# Designing a minibinder against the aegerolysin Aa-Pri1

A tryptophan presents its broad indole ring from a loop of Aa-Pri1, an aegerolysin from Pezizomycotina. Together with a second tryptophan on a strand and a loop rich in serine and glycine, it forms the site for a helical minibinder of 75 residues.

Target sequence: MGNAQWISCLITNATGVELKINKASLSWGKFYSDPNNKNSEIPPSALEGVSIPIGGQYTFNSCGRNGTSSGTEGHVYLAVAGTQIVDIYWSVPWGSSSNIFTPTVTSGPYYANIVGTVPQDGPIGNIGCKVGAAAES

Starting binder: DLEPAALSPHGRAMFEALLEINPGEIPLDPEEEAKMEAVGEVMLRELPRGRREKRRRIRRVLRAIRRRRAARKAA

Predicted complex (target, then binder):
Amino acid sequence: MGNAQWISCLITNATGVELKINKASLSWGKFYSDPNNKNSEIPPSALEGVSIPIGGQYTFNSCGRNGTSSGTEGHVYLAVAGTQIVDIYWSVPWGSSSNIFTPTVTSGPYYANIVGTVPQDGPIGNIGCKVGAAAES
Amino acid sequence: DLEPAALSPHGRAMFEALLEINPGEIPLDPEEEAKMEAVGEVMLRELPRGRREKRRRIRRVLRAIRRRRAARKAA
């Protein structure tokens, strides 16, 4: 319950420029730092400013609060040079199999692809988001 | 923020699941009770006419949440 609703999202930077997490937020649940320890809670501000260098990767983790019906729902926003380019949204509700994971490009010549399958049975679990440069014009 | 949490499919799906359990057994964190109450209030406001049984079930869950919050303040 609670902790059983979780996501570990591997962000892959294939854009050719530095990405940063410019904002992280939760409507439900918590972030945590150690993927093997859901008690390693961190605030959203601990993710803000994280740099994902060219060719690099970064994983964020979120789950519901232990012993509760919270699940996890939130956003992680990626930016290039201070401009938001991707909004990563997820929803892992307690008591429901209606998981949502939606990376959306909000600016610039980029793409954001899901790496893996969004399960509709259990938590989202491990999933990826590959961010790259859109085709040259 | 209580209003964004109440407007999303996430909170609604969880509230729907609460309708299937005994009101005295609702597994809520004190920090999330206010958010879940707001979800139920929005669901009542949006429920179409003629859904009397569902309206009754939502009210029952809301009363249980409110009762738990009141008891927590009294302690």
């Amino acid at each position: 319950m609670g902790n059983a609703q979780w996501i570990s999202c591997l962000i892959t930077n294939a854009t050719g420029v530095e990405l940063k997490i410019n904002k992280a937020s939760l409507s439900w649940g918590k972030f945590y730092s150690d993927p093997n320890n859901k008690n390693s809670e961190i605030p959203p501000s601990a993710l803000e400013g994280v740099s994902i260098p060219i060719g690099g990767q970064y994983t964020f983790n979120s789950c519901g609060r232990n012993g509760t019906s919270s699940g996890t729902e939130g956003h992680v926003y990626l930016a290039v040079a201070g401009t938001q380019i991707v909004d990563i949204y997820w929803s892992v509700p307690w008591g429901s199999s209606s998981n949502i994971f939606t990376p959306t490009v909000t600016s610039g010549p980029y793409y954001a692809n899901i790496v893996g399958t969004v399960p509709q049975d259990g938590p989202i679990g491990n999933i990826g988001c590959k961010v790259g440069a859109a085709a040259e014009s | 923020d209580l209003e964004p949490a109440a407007l999303s499919p996430h909170g609604r799906a969880m509230f729907e699941a609460l309708l299937e359990i005994n009101p005295g057994e609702i597994p809520l964190d004190p920090e999330e009770e206010a958010k879940m109450e707001a979800v139920g209030e929005v669901m009542l406001r949006e429920l179409p006419r003629g859904r009397r049984e569902k309206r009754r079930r939502i009210r029952r869950v809301l009363r249980a949440i409110r009762r738990r919050r009141a008891a927590r303040k009294a302690a």

All structures and binding changes here are computed by a model rather than measured. Each round mutates the binder and compares the variant with the current lead, the best design so far.

Round 1. The His10→Asn mutation is predicted to compromise affinity for the target. In binder helix 2, His10 nestles among the target's Trp28, Gly71, Thr72, Glu73, Val92 and Pro93 and hydrogen bonds to Ser91 and the Ser70 backbone. Asparagine keeps the Ser91 bond and finds new ones, but loses Ser70, Gly71 and Val92. The ring probably fills this niche better than a small amide.

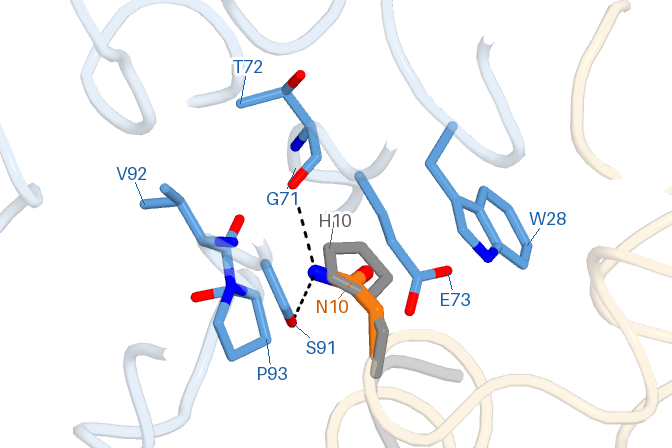
His10→Asn near target Trp28, Glu73 and Ser91, with the old side chain gray, the new one orange and target residues blue. Each close-up shows one of several predicted models, with close polar atoms joined by dashes; the text goes by what most predictions agree on, which may be fewer bonds.

Round 2. On this prediction, Glu32→Thr would make binding weaker. Glutamate, in binder helix 3, lies against the target's Trp28 and Ser70, whereas the shorter, branched threonine only grazes them and Ser69. The thinner contact alone does not establish the cause.

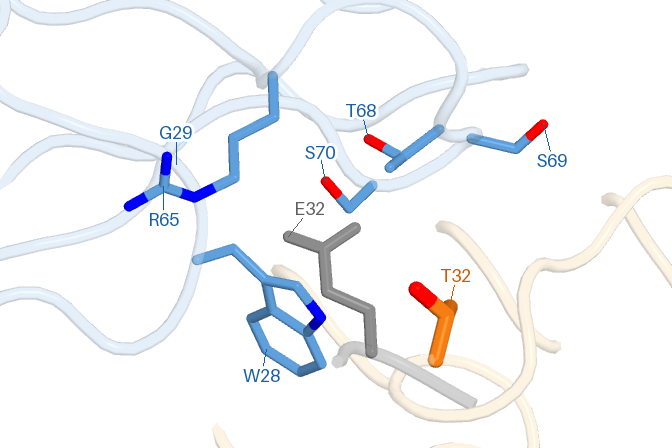
Glu32→Thr near target Trp28, Ser69 and Ser70.

Round 3. Per the model, binding after Met14→Glu moves downward. Methionine, in helix 2, bridges the target's Trp28 and Trp94 while touching Ser70 and Pro93. Glutamate hydrogen bonds to the target backbone at Gly71 and Trp94 but gives up Trp28, and the binder's Leu18 loses Trp94. A polar tip seems a poor exchange for nonpolar contact between these rings.

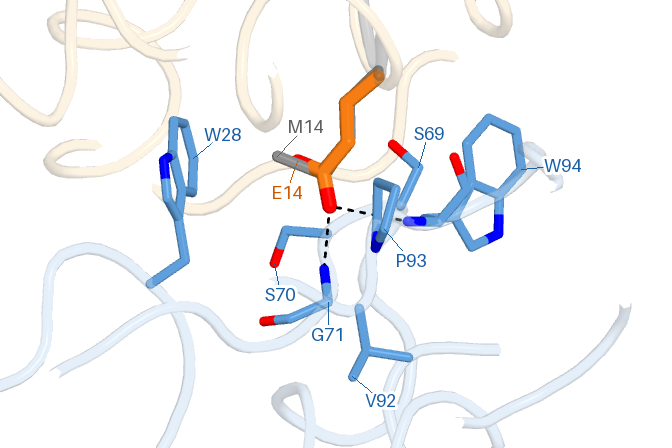
Met14→Glu with target Trp28, Gly71 and Trp94.

Round 4. By the model's reckoning, the Leu18→Tyr variant is a far stronger binder than the current lead. Leucine, in helix 2, touches only the target's Trp94. Tyrosine keeps that contact and adds a hydrogen bond to the target's Ser69 backbone. A ring with a polar tip plausibly serves both loops at once, outweighing contacts lost elsewhere with target Ser69 and Ser70. Tyr18 is carried forward.

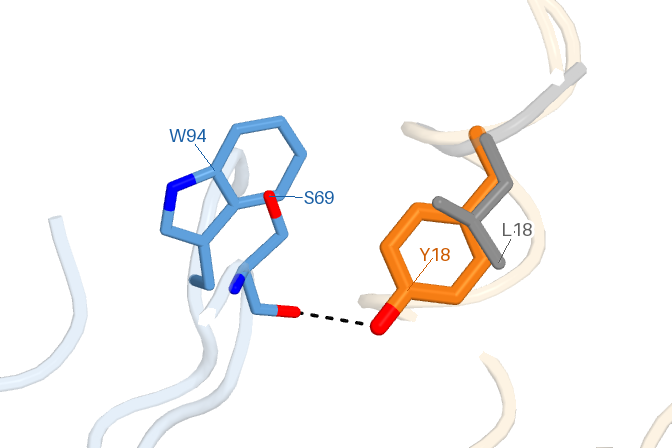
Leu18→Tyr with target Ser69 and Trp94.

Round 5. The Met14→Gln mutation lowers predicted affinity. Like glutamate, glutamine bonds to the target backbone at Gly71 and Trp94 and loses Trp28. Because glutamine is neutral, charge alone cannot explain both results, and the position more likely needs a hydrophobic side chain.

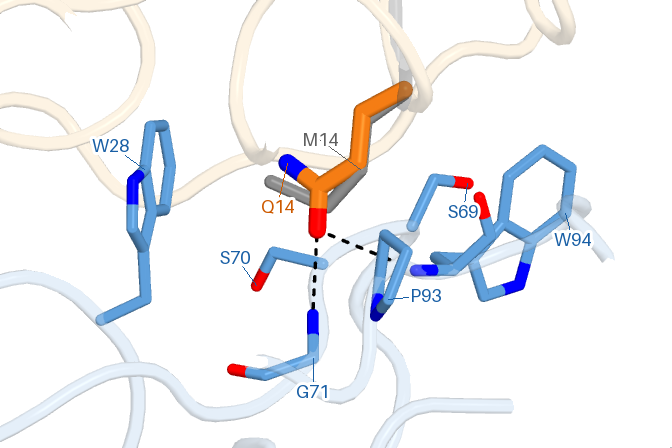
Met14→Gln with target Trp28, Gly71 and Trp94.

Round 6. Pro27→Lys/Glu37→Leu is expected to make binding stronger. In the binder loop before helix 3, lysine retains proline's contact with target Met1 and its backbone pairing with Ser69. It gives up target Thr68 but restores a further backbone hydrogen bond to Ser69, lost in round 4. Position 37, in helix 3, makes no lasting contact with the target as either residue. The credit cannot be divided, and both mutations join the lead.

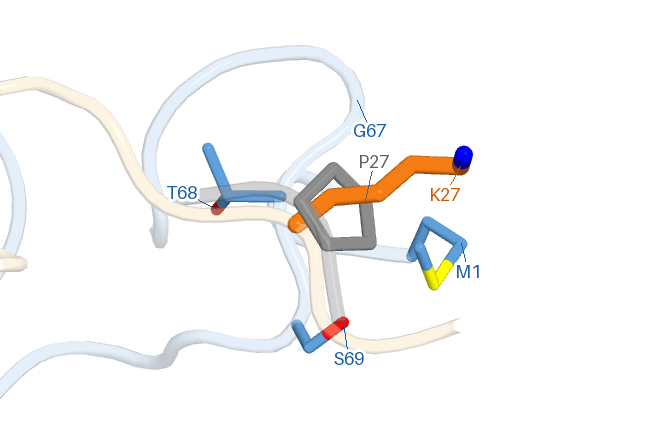
Pro27→Lys with target Met1, Thr68 and Ser69.

Round 7. Modelled binding after His10→Ser/Glu32→Arg moves sharply downward. Serine still bonds to target Ser91, but of histidine's snug surroundings it touches only Glu73. Arginine stays against target Trp28, drops the hydrogen bond that Glu32 now makes to Ser70, and brings positive charge near the target's Arg65. An emptied niche and charge repulsion may both contribute.

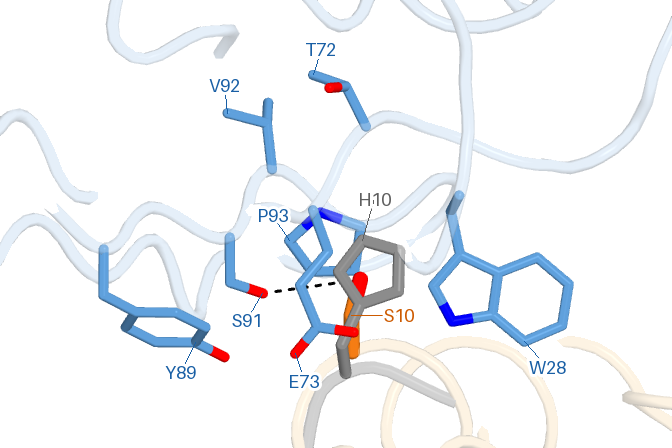
His10→Ser with target Trp28, Glu73, Ser91 and Pro93.

Round 8. By the model's estimate, the Ala5→Ser variant is about as good a binder as the current lead. Ala5, in helix 1, touched target Trp28 in the starting design but no longer holds that contact. Serine also stays clear of the target, so its hydroxyl presumably has little to affect. Ala5 remains.

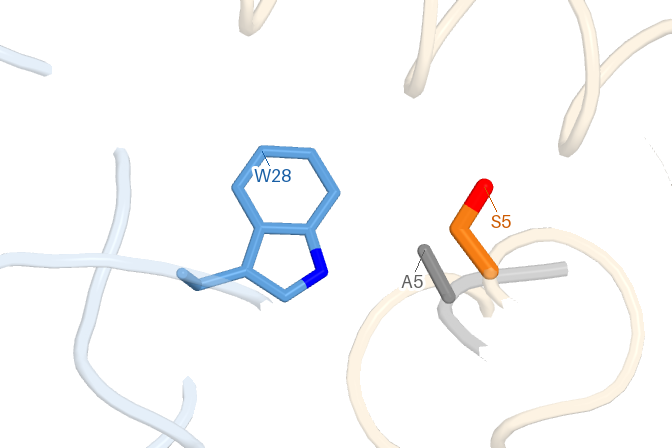
Ala5→Ser near target Trp28.

Round 9. The Lys27→Asp/Leu28→Phe pair severely compromises predicted affinity. Aspartate preserves the backbone bonds to target Ser69 but loses Met1, while the neighboring phenylalanine, like leucine, only brushes the target's Thr68 and Ser70. These modest changes do not explain so large a drop, and neither mutation can be singled out.

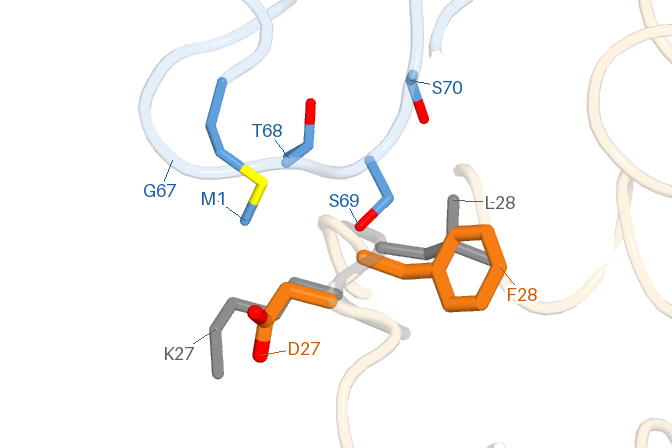
Lys27→Asp/Leu28→Phe with target Met1, Thr68, Ser69 and Ser70.

Round 10. On this prediction, Ala5→Ile would strengthen binding. Isoleucine reaches the target's Ser27 and Trp28, where alanine falls short. Its larger hydrocarbon side chain probably covers more of the indole ring, drawing helix 1 into the interface. Ile5 enters the lead.

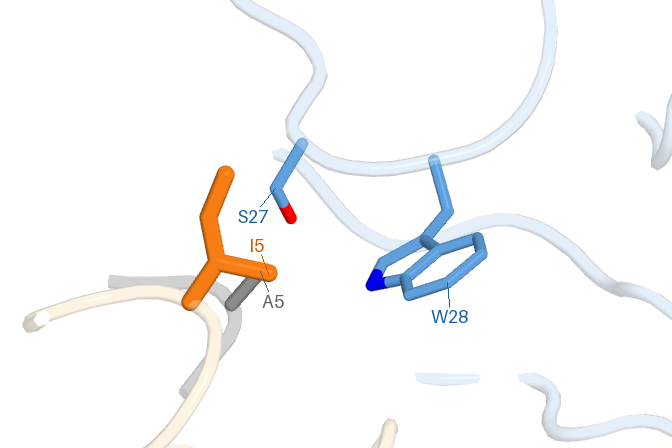
Ala5→Ile with target Ser27 and Trp28.

Round 11. Per the model, Ala17→Trp shifts binding downward. Alanine, in helix 2, rests on the target's Trp94 and Gly95. Tryptophan gains no new partner, and the binder's Lys27 loses a contact with target Thr68 that it makes in the current lead. The bulky ring may disturb the fit.

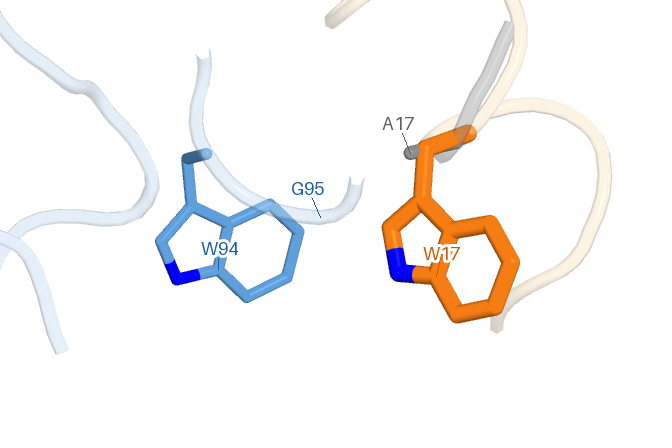
Ala17→Trp with target Trp94 and Gly95.

Round 12. By the model's reckoning, the Ile5→Thr variant is a weaker binder than the current lead. Threonine still meets target Trp28 but no longer Ser27. Both side chains are branched, which suggests that isoleucine's extra length and nonpolar surface are what count.

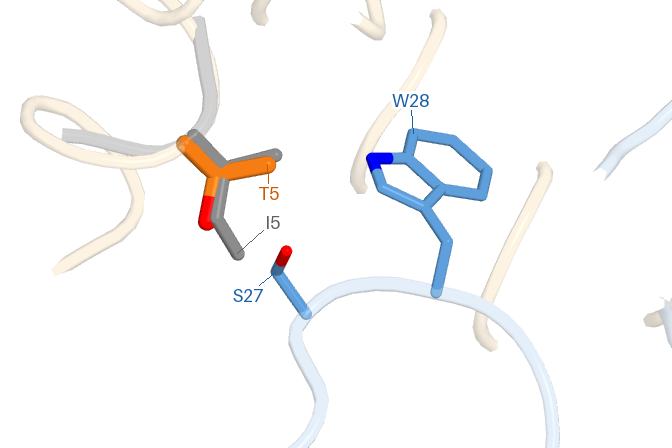
Ile5→Thr with target Ser27 and Trp28.

Round 13. The Ala17→Gln mutation is predicted to spare affinity. Glutamine meets the target's Trp94 and Gly95 just as alanine does. A flexible chain can probably adjust where a large rigid ring cannot, but it brings no evident benefit, and Ala17 stays.

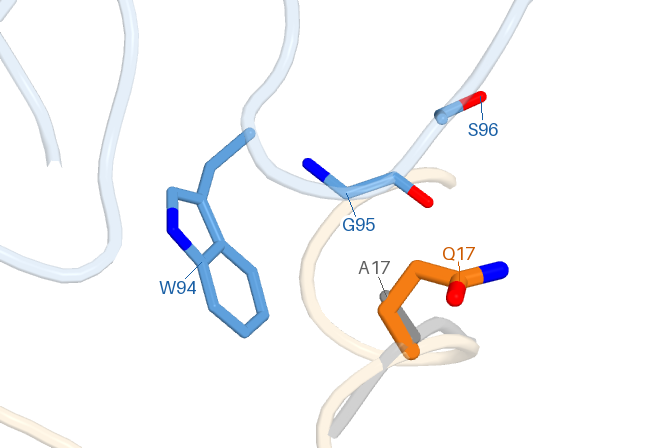
Ala17→Gln near target Trp94, Gly95 and Ser96.

Round 14. On this prediction, Glu32→Gly would leave binding little different. Glutamate here touches the target's Trp28 and Thr68 and hydrogen bonds to Ser70, while glycine merely skims Trp28. The binder's Ile5 also loses target Trp28, and Lys27 loses Thr68. The contacts do not explain this tolerance, which cautions against blaming lost contact for the threonine result in round 2. The lead keeps Glu32.

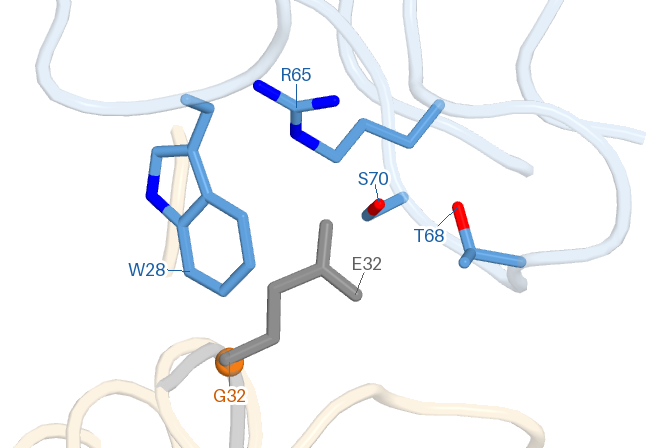
Glu32→Gly near target Trp28, Thr68 and Ser70.

Round 15. Per the model, binding after Ala13→Met/Glu32→Asp moves neither up nor down appreciably. Methionine, in helix 2, extends alanine's contact with target Pro93 to Ser96 and Ser98, while aspartate keeps only Trp28. The binder's Glu31 gains a salt bridge to target Arg65, but His10 loses target Gly71 and Ile21 loses Trp94. Gains and losses may cancel, and neither mutation is kept.

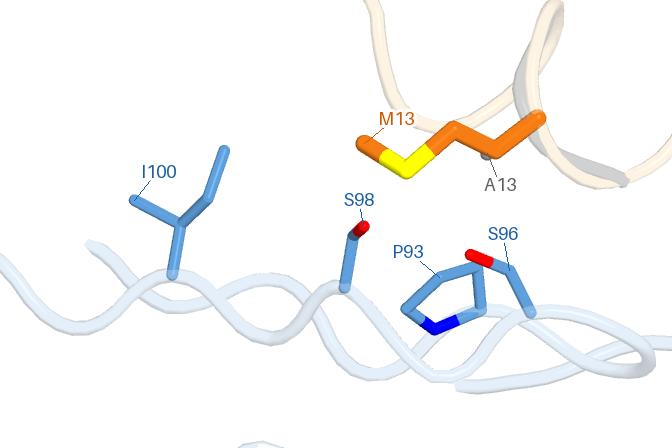
Ala13→Met with target Pro93, Ser96 and Ser98.

Round 16. The Ile5→Tyr/Asp29→Ser variant is computed to be a weaker binder than the current lead. Despite its size, tyrosine makes only glancing contact with the target's Ser27 and Trp28. In the binder loop, serine gives up aspartate's faint contact with target Arg65 and Thr68. A poorer fit at position 5 would agree with round 12, although the pairing prevents a firm assignment.

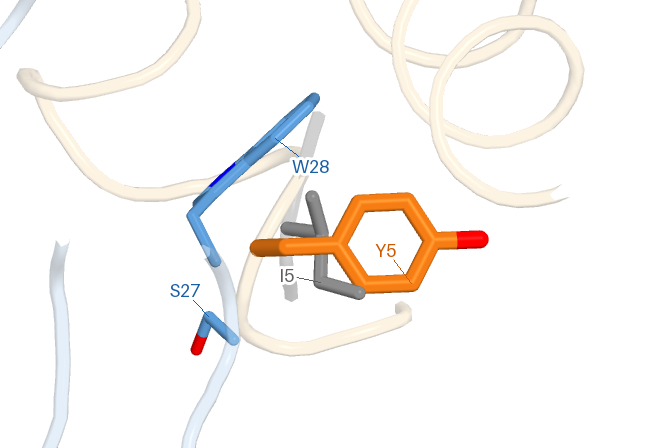
Ile5→Tyr with target Ser27 and Trp28.

Round 17. The Ala17→Ser/Glu32→Gln pair leaves predicted affinity about the same. Serine keeps the target's Trp94 and Gly95 and adds a hydrogen bond to the Gly95 backbone. Glutamine keeps target Trp28 and Thr68, moving its hydrogen bond from Ser70 to Thr68. These polar groups may simply be trading bonds to water for bonds to protein. Neither is retained.

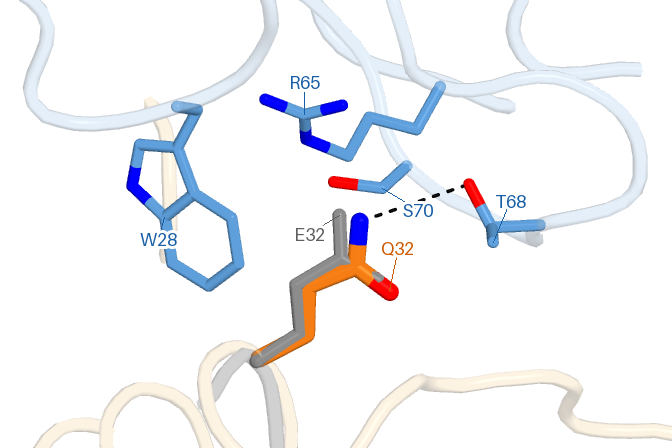
Ala17→Ser/Glu32→Gln, showing position 32 near target Trp28, Thr68 and Ser70.

The best design is the lead from round 10, carrying Ala5→Ile/Leu18→Tyr/Pro27→Lys/Glu37→Leu. It is predicted to bind far better than the starting design, and the model is confident in its interface.

Final binder: DLEPIALSPHGRAMFEAYLEINPGEIKLDPEEEAKMLAVGEVMLRELPRGRREKRRRIRRVLRAIRRRRAARKAA

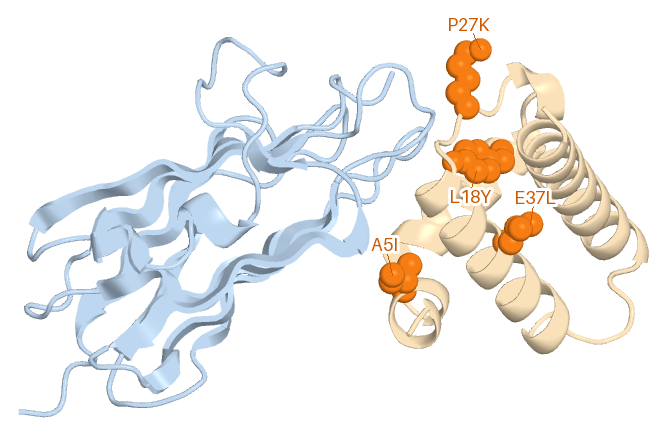
The final complex, with the target pale blue, the binder pale orange and side chains that differ from the start as orange spheres.

The predictions favor a binder that covers both target tryptophans. That means a branched hydrocarbon, isoleucine, at position 5 against Ser27 and Trp28, methionine at 14 between Trp28 and Trp94, and tyrosine at 18 linking Trp94 to the Ser69 backbone. Histidine at 10 fills the niche beside target Ser91, and the backbone at 27 pairs with target Ser69, with lysine there favored in combination with Leu37. Positions 17 and 32 are more permissive, accepting glutamine and glycine respectively.

The predictions disfavor smaller residues at 10, glutamate or glutamine at 14, tryptophan at 17, and threonine in place of Ile5 or Glu32. On the weaker evidence of paired mutations, they also discourage tyrosine at 5, Asp27 with Phe28, and arginine at 32 near the target's Arg65. New hydrogen bonds appear most useful when, as with Tyr18, the nonpolar contact is preserved.